# Designing a minibinder for a Stentor UBC domain

Our target was a UBC core domain-containing protein from the ciliate Stentor coeruleus. The site combined its N-terminal region with loops and helical segments further along the chain.

The target sequence: MQGRLNKELADLSSNPPDNCTVSIVDNDITRWRVDINGPAGTPYEGGHFVLSLTLPAQYPFKPPEAQFVTKIYHPNVLKDSGEICKDMYQTGWGPVKNIRWIIELILSFLINPAPEHSVEADISRQMIENHDAYVATARQWVNQYAR

The starting binder, a helical design of 94 residues: GMTKEEIIKEIDKMFDKEFAEIMEKFLNTLENATKKEFDDFMDDLPEIAANLREEFKIRYKEKGIPKEKAERLLEEFMKEVYKIQKEQEKKFKQ

Structure prediction before any mutation:
């Protein structure tokens, strides 16, 4: 686990995904922090988000646990806890995947929310039935929590 | 040798359903890996194999399963991993 994680950290530090920076919390290789800039052209633009990744003892056979520390108005993220819909990343996980894969997956649903993996039914319904209201609320949360 | 289906079924019987599902996802995601994912995985394979041996060891000690039986099953699983590796190498060599 340690050798693979040190390699992944080096790779992500030298070539991070667009819009983010990766770091270790409290010098603990099992606790990762991702600082995300909200993607351009989304309601999250201009926001700064912190994503927490906690690696289980069985990594890479089990995926990290992913949670937004910064509050975000999004159908695939529990608004109270920041927990991300586990089906989005656990179903497709295997040791061939890595932390970069999870980060890029999460960035992708900031751009294209996945209502089929909704953990916030009211937000998902709003996004489909009244998209302008969803955008307005998401931007309001960016101004309130992600600035 | 054992087929993929037989290996996964035997892991379920010997250990548990959760571990069998993890091992099945291992094989499925490797079979469906992109070239980049495959190349990165191959760089990590020695460490992954060592970690997998430890995962089997922890479990067979906890359950009192004979070492020889559990290690034979691990050998069959690793044969399947290497079979997939050969197929992917052929696929990506073009």
């Amino acid at each position: 686990m340690q050798g693979r994680l040190n390699k992944e950290l080096a790779d992500l530090s030298s070539n991070p995904p667009d819009n983010c920076t990766v770091s270790i919390v409290d010098n603990d290789i099992t606790r990762w922090r991702v600082d995300i800039n909200g993607p351009a052209g989304t309601p999250y633009e201009g926001g700064h988000f912190v994503l927490s990744l906690t690696l289980p003892a069985q990594y890479p056979f089990k995926p990290p646990e992913a949670q937004f520390v910064t509050k975000i108005y999004h159908p695939n993220v529990l608004k109270d806890s920041g927990e991300i819909c586990k089906d989005m990343y656990q179903t497709g996980w295997g040791p061939v995947k890595n932390i970069r894969w999870i980060i890029e997956l999460i960035l992708s649903f900031l751009i294209n929310p996945a209502p089929e993996h909704s953990v916030e039914a009211d937000i998902s319904r709003q996004m489909i039935e009244n998209h302008d209201a969803y955008v307005a609320t998401a931007r309001q949360w960016v101004n309130q929590y992600a600035r | 040798g054992m087929t993929k289906e037989e290996i996964i079924k035997e892991i379920d019987k010997m250990f548990d359903k959760e571990f069998a599902e993890i091992m099945e996802k291992f094989l499925n995601t490797l079979e469906n890996a992109t070239k980049k994912e495959f190349d990165d995985f191959m760089d990590d394979l020695p460490e992954i194999a060592a970690n997998l041996r430890e995962e089997f060891k922890i479990r067979y000690k906890e359950k009192g399963i004979p070492k020889e039986k559990a290690e034979r099953l691990l050998e069959e699983f690793m044969k399947e991993v290497y079979k997939i590796q050969k197929e992917q190498e052929k696929k990506f060599k073009q």

Plausible as they may sound, all the structures and binding effects here were computed, not measured.

## Helices 2 and 3 against the target's loops

We began with Glu37Arg and Glu55Asp, in binder helix 3. Glu37 formed a salt bridge with target Lys97, and Glu55 rested against target Phe61. Predicted binding deteriorated, and no reliable pose emerged. Arginine may have repelled Lys97, and aspartate has less reach than glutamate, but their effects could not be separated.

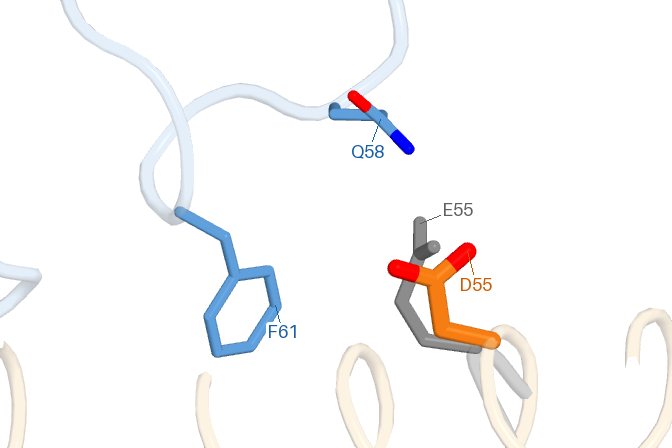
Glu55Asp, overlaid on the starting pose, near target Gln58 and Phe61, with the old side chain gray, the new one orange and target residues blue. Throughout, dashed lines are the polar contacts of just the one model drawn; a bond that most other predictions lack is treated as absent in the text.

Next came Lys25Phe with Asn51Ser. Lys25, in helix 2, only grazed target Gln90, Thr91, Trp93 and Gly94, while Asn51, in helix 3, lay against Phe61. The short version of the prediction: likely much worse binding. The binder could not be placed with confidence; added bulk at 25 or lost reach at 51 might have been responsible.

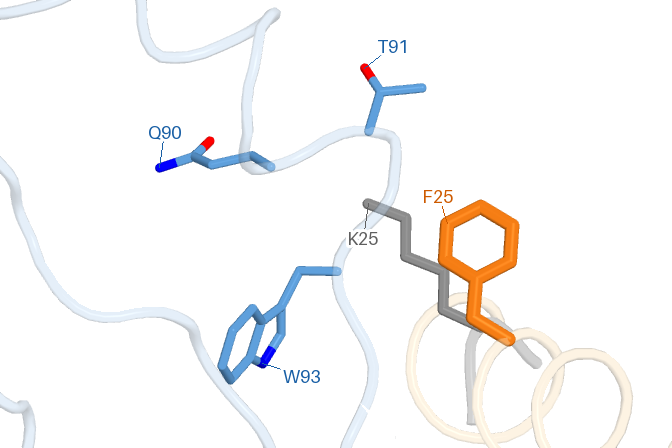
Lys25Phe beside target Gln90, Thr91 and Trp93.

Glu55Gln revisited the residue against target Phe61, together with Lys79Glu, at a helix 4 position without steady target contact. Relative to the running best, still the starting design, this mutant was predicted to bind far better. Gln55 kept the Phe61 contact, and Glu79 stayed off the interface. Binder Asp44 now packed against target Arg4, and Glu47 gained a hydrogen bond to the Gln2 backbone. A neutral amide may suit an aromatic neighbour better than a carboxylate does, though neither mutation was tested alone. Both were carried forward.

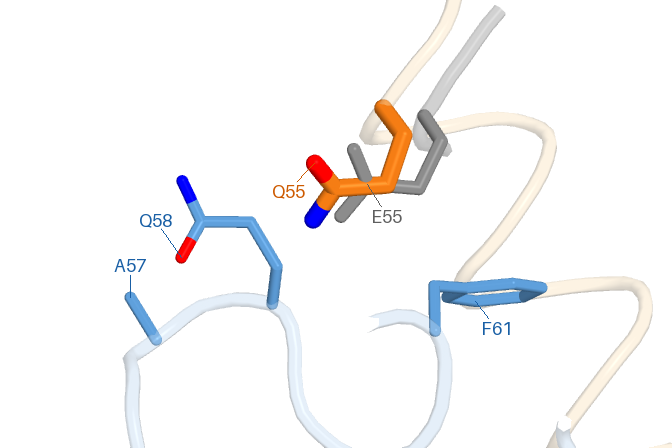
Glu55Gln among target Ala57, Gln58 and Phe61.

## The target's N-terminus

The following mutant combined Glu47Phe and Asn51Tyr. Glu47 touched target Met1 and hydrogen-bonded to the backbone of Gln2, Gly3 and Arg4; Asn51 touched Met1 and Phe61. Upon these mutations, the modelled complex formed less readily. Phe47 made no steady contact, Tyr51 kept only Phe61, and binder Gln55 lost that ring. New packing of Thr29 on target Val96 and Ile48 on Pro60 apparently did not compensate. A carboxylate suits the exposed backbone NH groups at the start of a helix, and phenylalanine probably could not replace it.

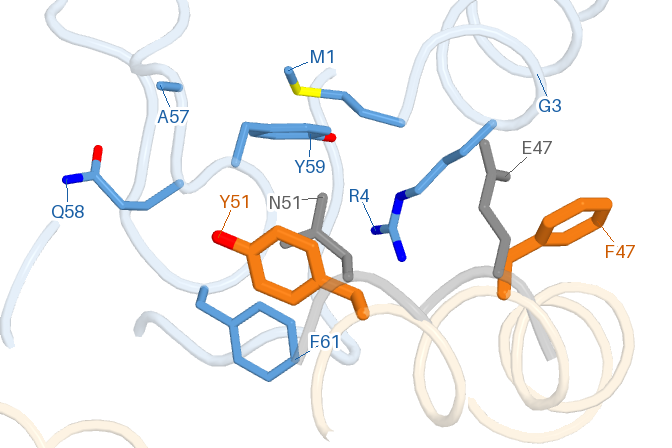
Glu47Phe and Asn51Tyr near target Met1, Gly3, Arg4, Tyr59 and Phe61.

## Helix 2 and its neighbours in helix 3

In the running best, binder Lys25 hydrogen-bonded to the backbone of target Gln90, and the next mutation was Lys25Glu. Note that this was expected to weaken the complex greatly. No dependable pose was found. Perhaps a negative charge was unwelcome near the target's backbone carbonyls.

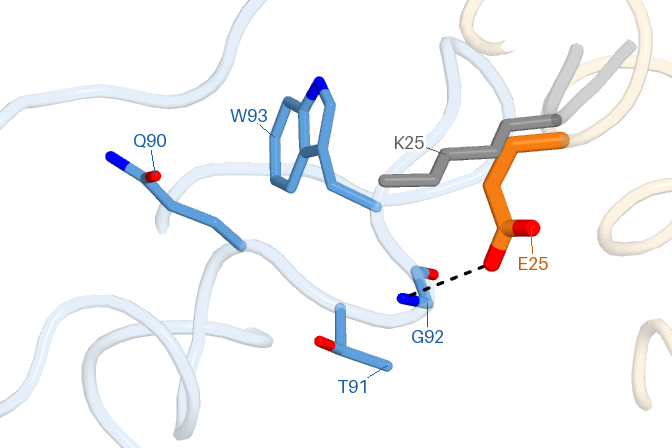
Lys25Glu beside target Gln90, Thr91, Gly92 and Trp93.

Then came Phe26Trp with Asp44Tyr. Phe26 packed against target Phe61 and Pro95, while Asp44 touched Arg4 and formed a salt bridge with Lys7. When both were introduced into the running best, predicted binding was sharply weakened. The pose became uncertain. Tyrosine gave up a complementary charge, and tryptophan may have crowded the interface.

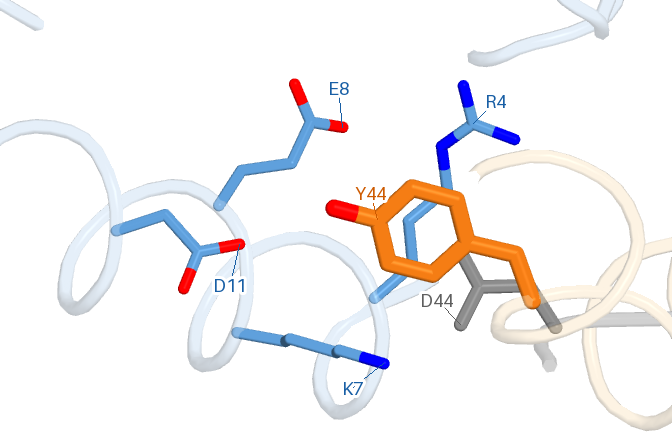
Asp44Tyr near target Arg4, Lys7, Glu8 and Asp11.

Phe26Trp was also tried alone, again replacing the ring against Phe61 and Pro95. Computed binding deteriorated severely, without a trustworthy pose. The larger indole probably did not fit. Since this mutation sufficed for a large loss, the previous mutant told us little about Asp44Tyr.

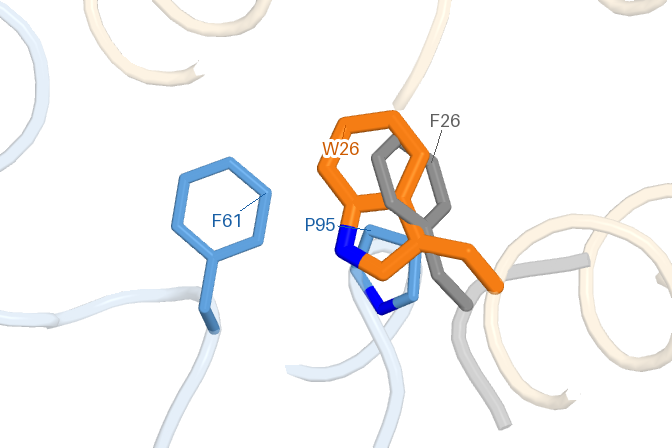
Phe26Trp with target Phe61 and Pro95.

Ile22Leu was paired with Asp44Gln. Ile22, in helix 2, touched target Phe61 and Lys62, and Asp44 still engaged Arg4 and Lys7. In short, the model pointed to much worse binding. Leu22 kept only Lys62, and Gln44 kept Arg4 without the Lys7 salt bridge. Glu47 lost its contacts with Met1 and Gln2, although Asn51 gained a hydrogen bond to the target's Tyr59 backbone. Altered branching at 22, lost charge at 44, or both could have been the cause.

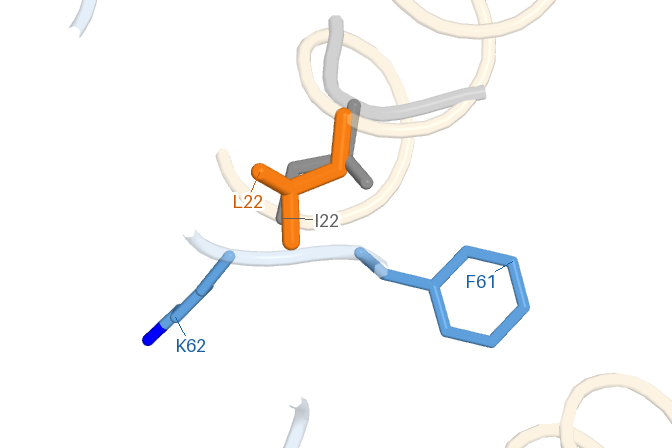
Ile22Leu beside target Phe61 and Lys62.

Lys25Asn replaced the lysine bonded to the Gln90 backbone with a short amide. Relative to the running best, it was predicted to bind better. Asn25 merely brushed target Gln90, Thr91, Trp93 and Gly94, while binder Ile48 gained packing on Pro95. The hydrogen bond was thus dispensable. A compact, neutral residue may have fitted this edge better than lysine, glutamate or phenylalanine. Lys25Asn joined the running best.

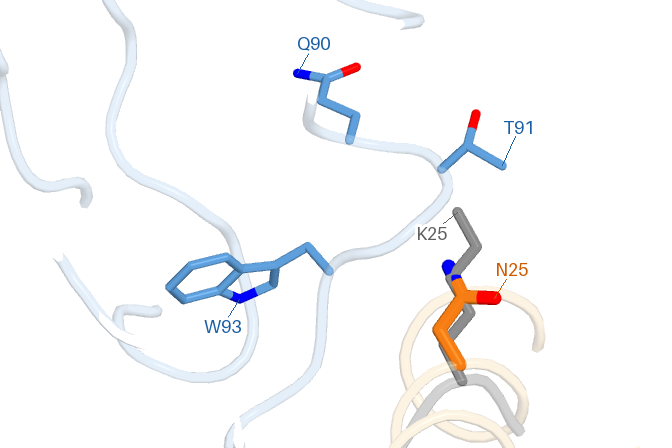
Lys25Asn near target Gln90, Thr91 and Trp93.

Next we had Phe26Asn with Asp44Gln. Phe26 still lay against Phe61 and Pro95, and Asp44 now formed salt bridges with target Arg4 and Lys7. With these mutations, the complex was predicted to form far less readily. No convincing pose remained. Removing a hydrophobic ring and a complementary charge together probably cost too much, in unknown shares.

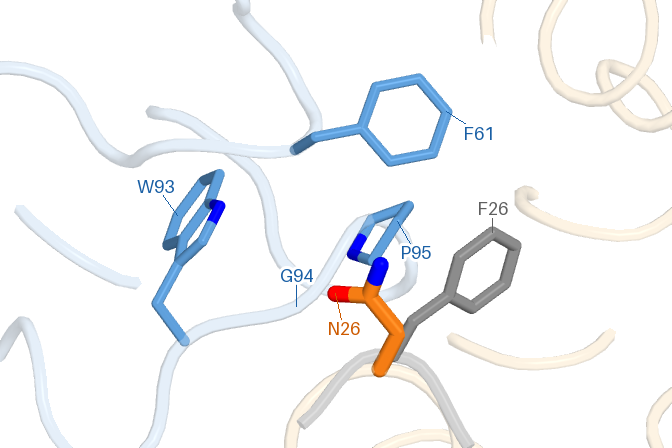
Phe26Asn near target Phe61, Trp93, Gly94 and Pro95.

## The periphery and the ends of helix 3

Phe19Trp and Glu21Gln changed helix 2 residues that had no steady contact with the target. This pair was expected to strengthen the complex. Neither new side chain engaged the target, though binder Asn51 gained a hydrogen bond to the Tyr59 backbone. That bond had also appeared in a much poorer mutant, so the contacts did not really explain the gain. Both mutations were kept.

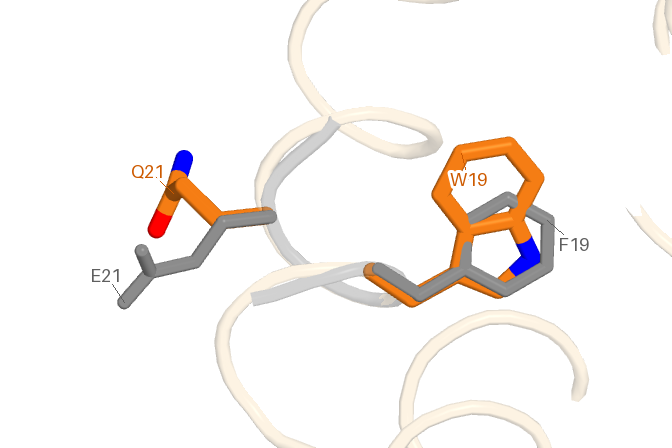
Phe19Trp and Glu21Gln, with no target residue close enough to draw.

Pro66Ser, in a binder loop, came with Tyr82Gln, in helix 4; neither original residue made lasting target contact. When they were introduced, predicted binding was essentially unchanged. Both positions stayed off the interface, which may explain the tolerance, although binder Ala33 picked up target Val96. The running best stood.

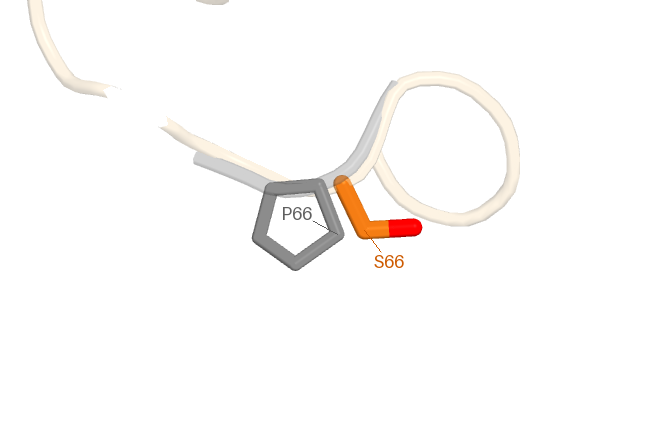
Pro66Ser, with no target residue near enough to show.

Glu37Lys and Gln55Leu followed. Glu37 still paired with target Lys97, and Gln55 touched Gln58 and Phe61. Modelled binding deteriorated greatly. Lys37 left Lys97 and only skimmed Val96 and Trp101, while Leu55 retained just Phe61. Asn25 gained contacts with target Gly92 and Trp93, but Asp44 lost its packing on Arg4, and Glu47 lost Met1 and Gln2. As with arginine earlier, charge repulsion at 37 was plausible, but position 55 had changed both times.

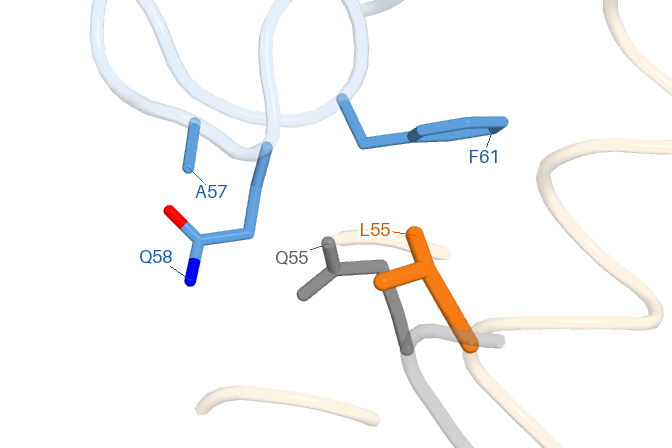
Gln55Leu among target Ala57, Gln58 and Phe61.

Glu62Lys reversed a charge in binder helix 3, at a residue without steady target contact. The brief computed verdict: likely no change. The lysine did not engage the target either, presumably explaining the indifference, and was not kept.

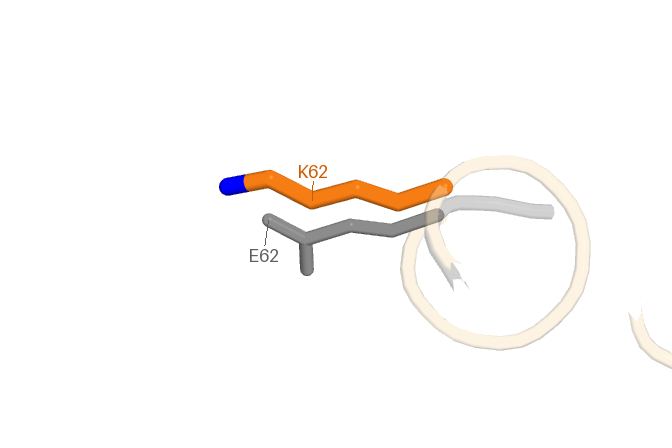
Binder Glu62Lys, with no target residue within drawing range.

Lys69Glu made the opposite swap in helix 4, also off the interface. Relative to the running best, it was predicted to bind about the same. Glu69 likewise found no target partner, so its charge probably mattered little, and Lys69 stayed.

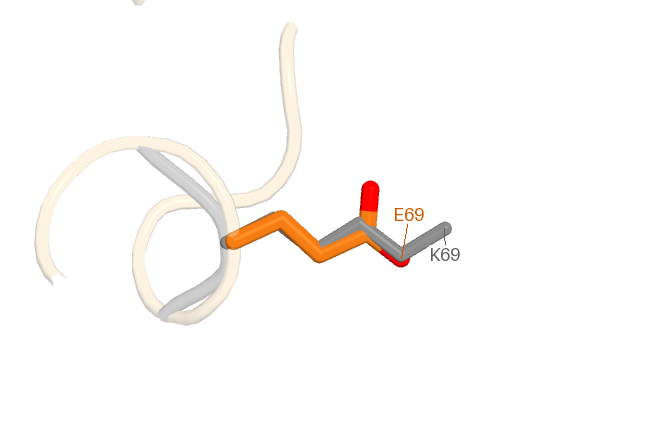
Lys69Glu, with no target residue close enough to appear.

## What this target wants

The overall best carried Phe19Trp, Glu21Gln, Lys25Asn, Glu55Gln and Lys79Glu. It had a confidently modelled interface and was predicted to bind far better than the starting design.

Its sequence: GMTKEEIIKEIDKMFDKEWAQIMENFLNTLENATKKEFDDFMDDLPEIAANLREQFKIRYKEKGIPKEKAERLLEEFMEEVYKIQKEQEKKFKQ

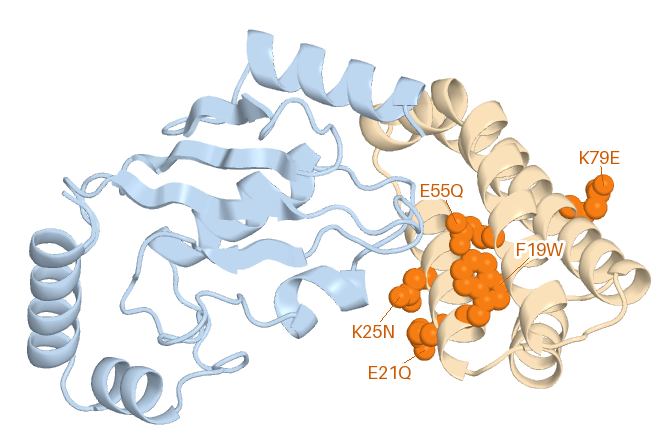
The final complex, with the target pale blue, the binder pale orange and side chains that differ from the start as orange spheres.

The predictions favored a closely fitted hydrophobic center: binder Ile22, Phe26, Ile48 and Leu52 against target Phe61, with Phe26, Leu30 and Phe41 covering Pro95 and Val96. Around it they favored acids, with Glu18 facing target Lys62, Glu37 facing Lys97, Asp44 facing Arg4 and Lys7, and Glu47 meeting the N-terminal backbone. Neutral amides suited binder positions 25, 51 and 55.

The clearest predicted penalties came from tryptophan at 26 and glutamate at 25. The predictions also argued against positive charge at 37 and against removing the acids at 44 or 47, though that evidence came only from paired mutations.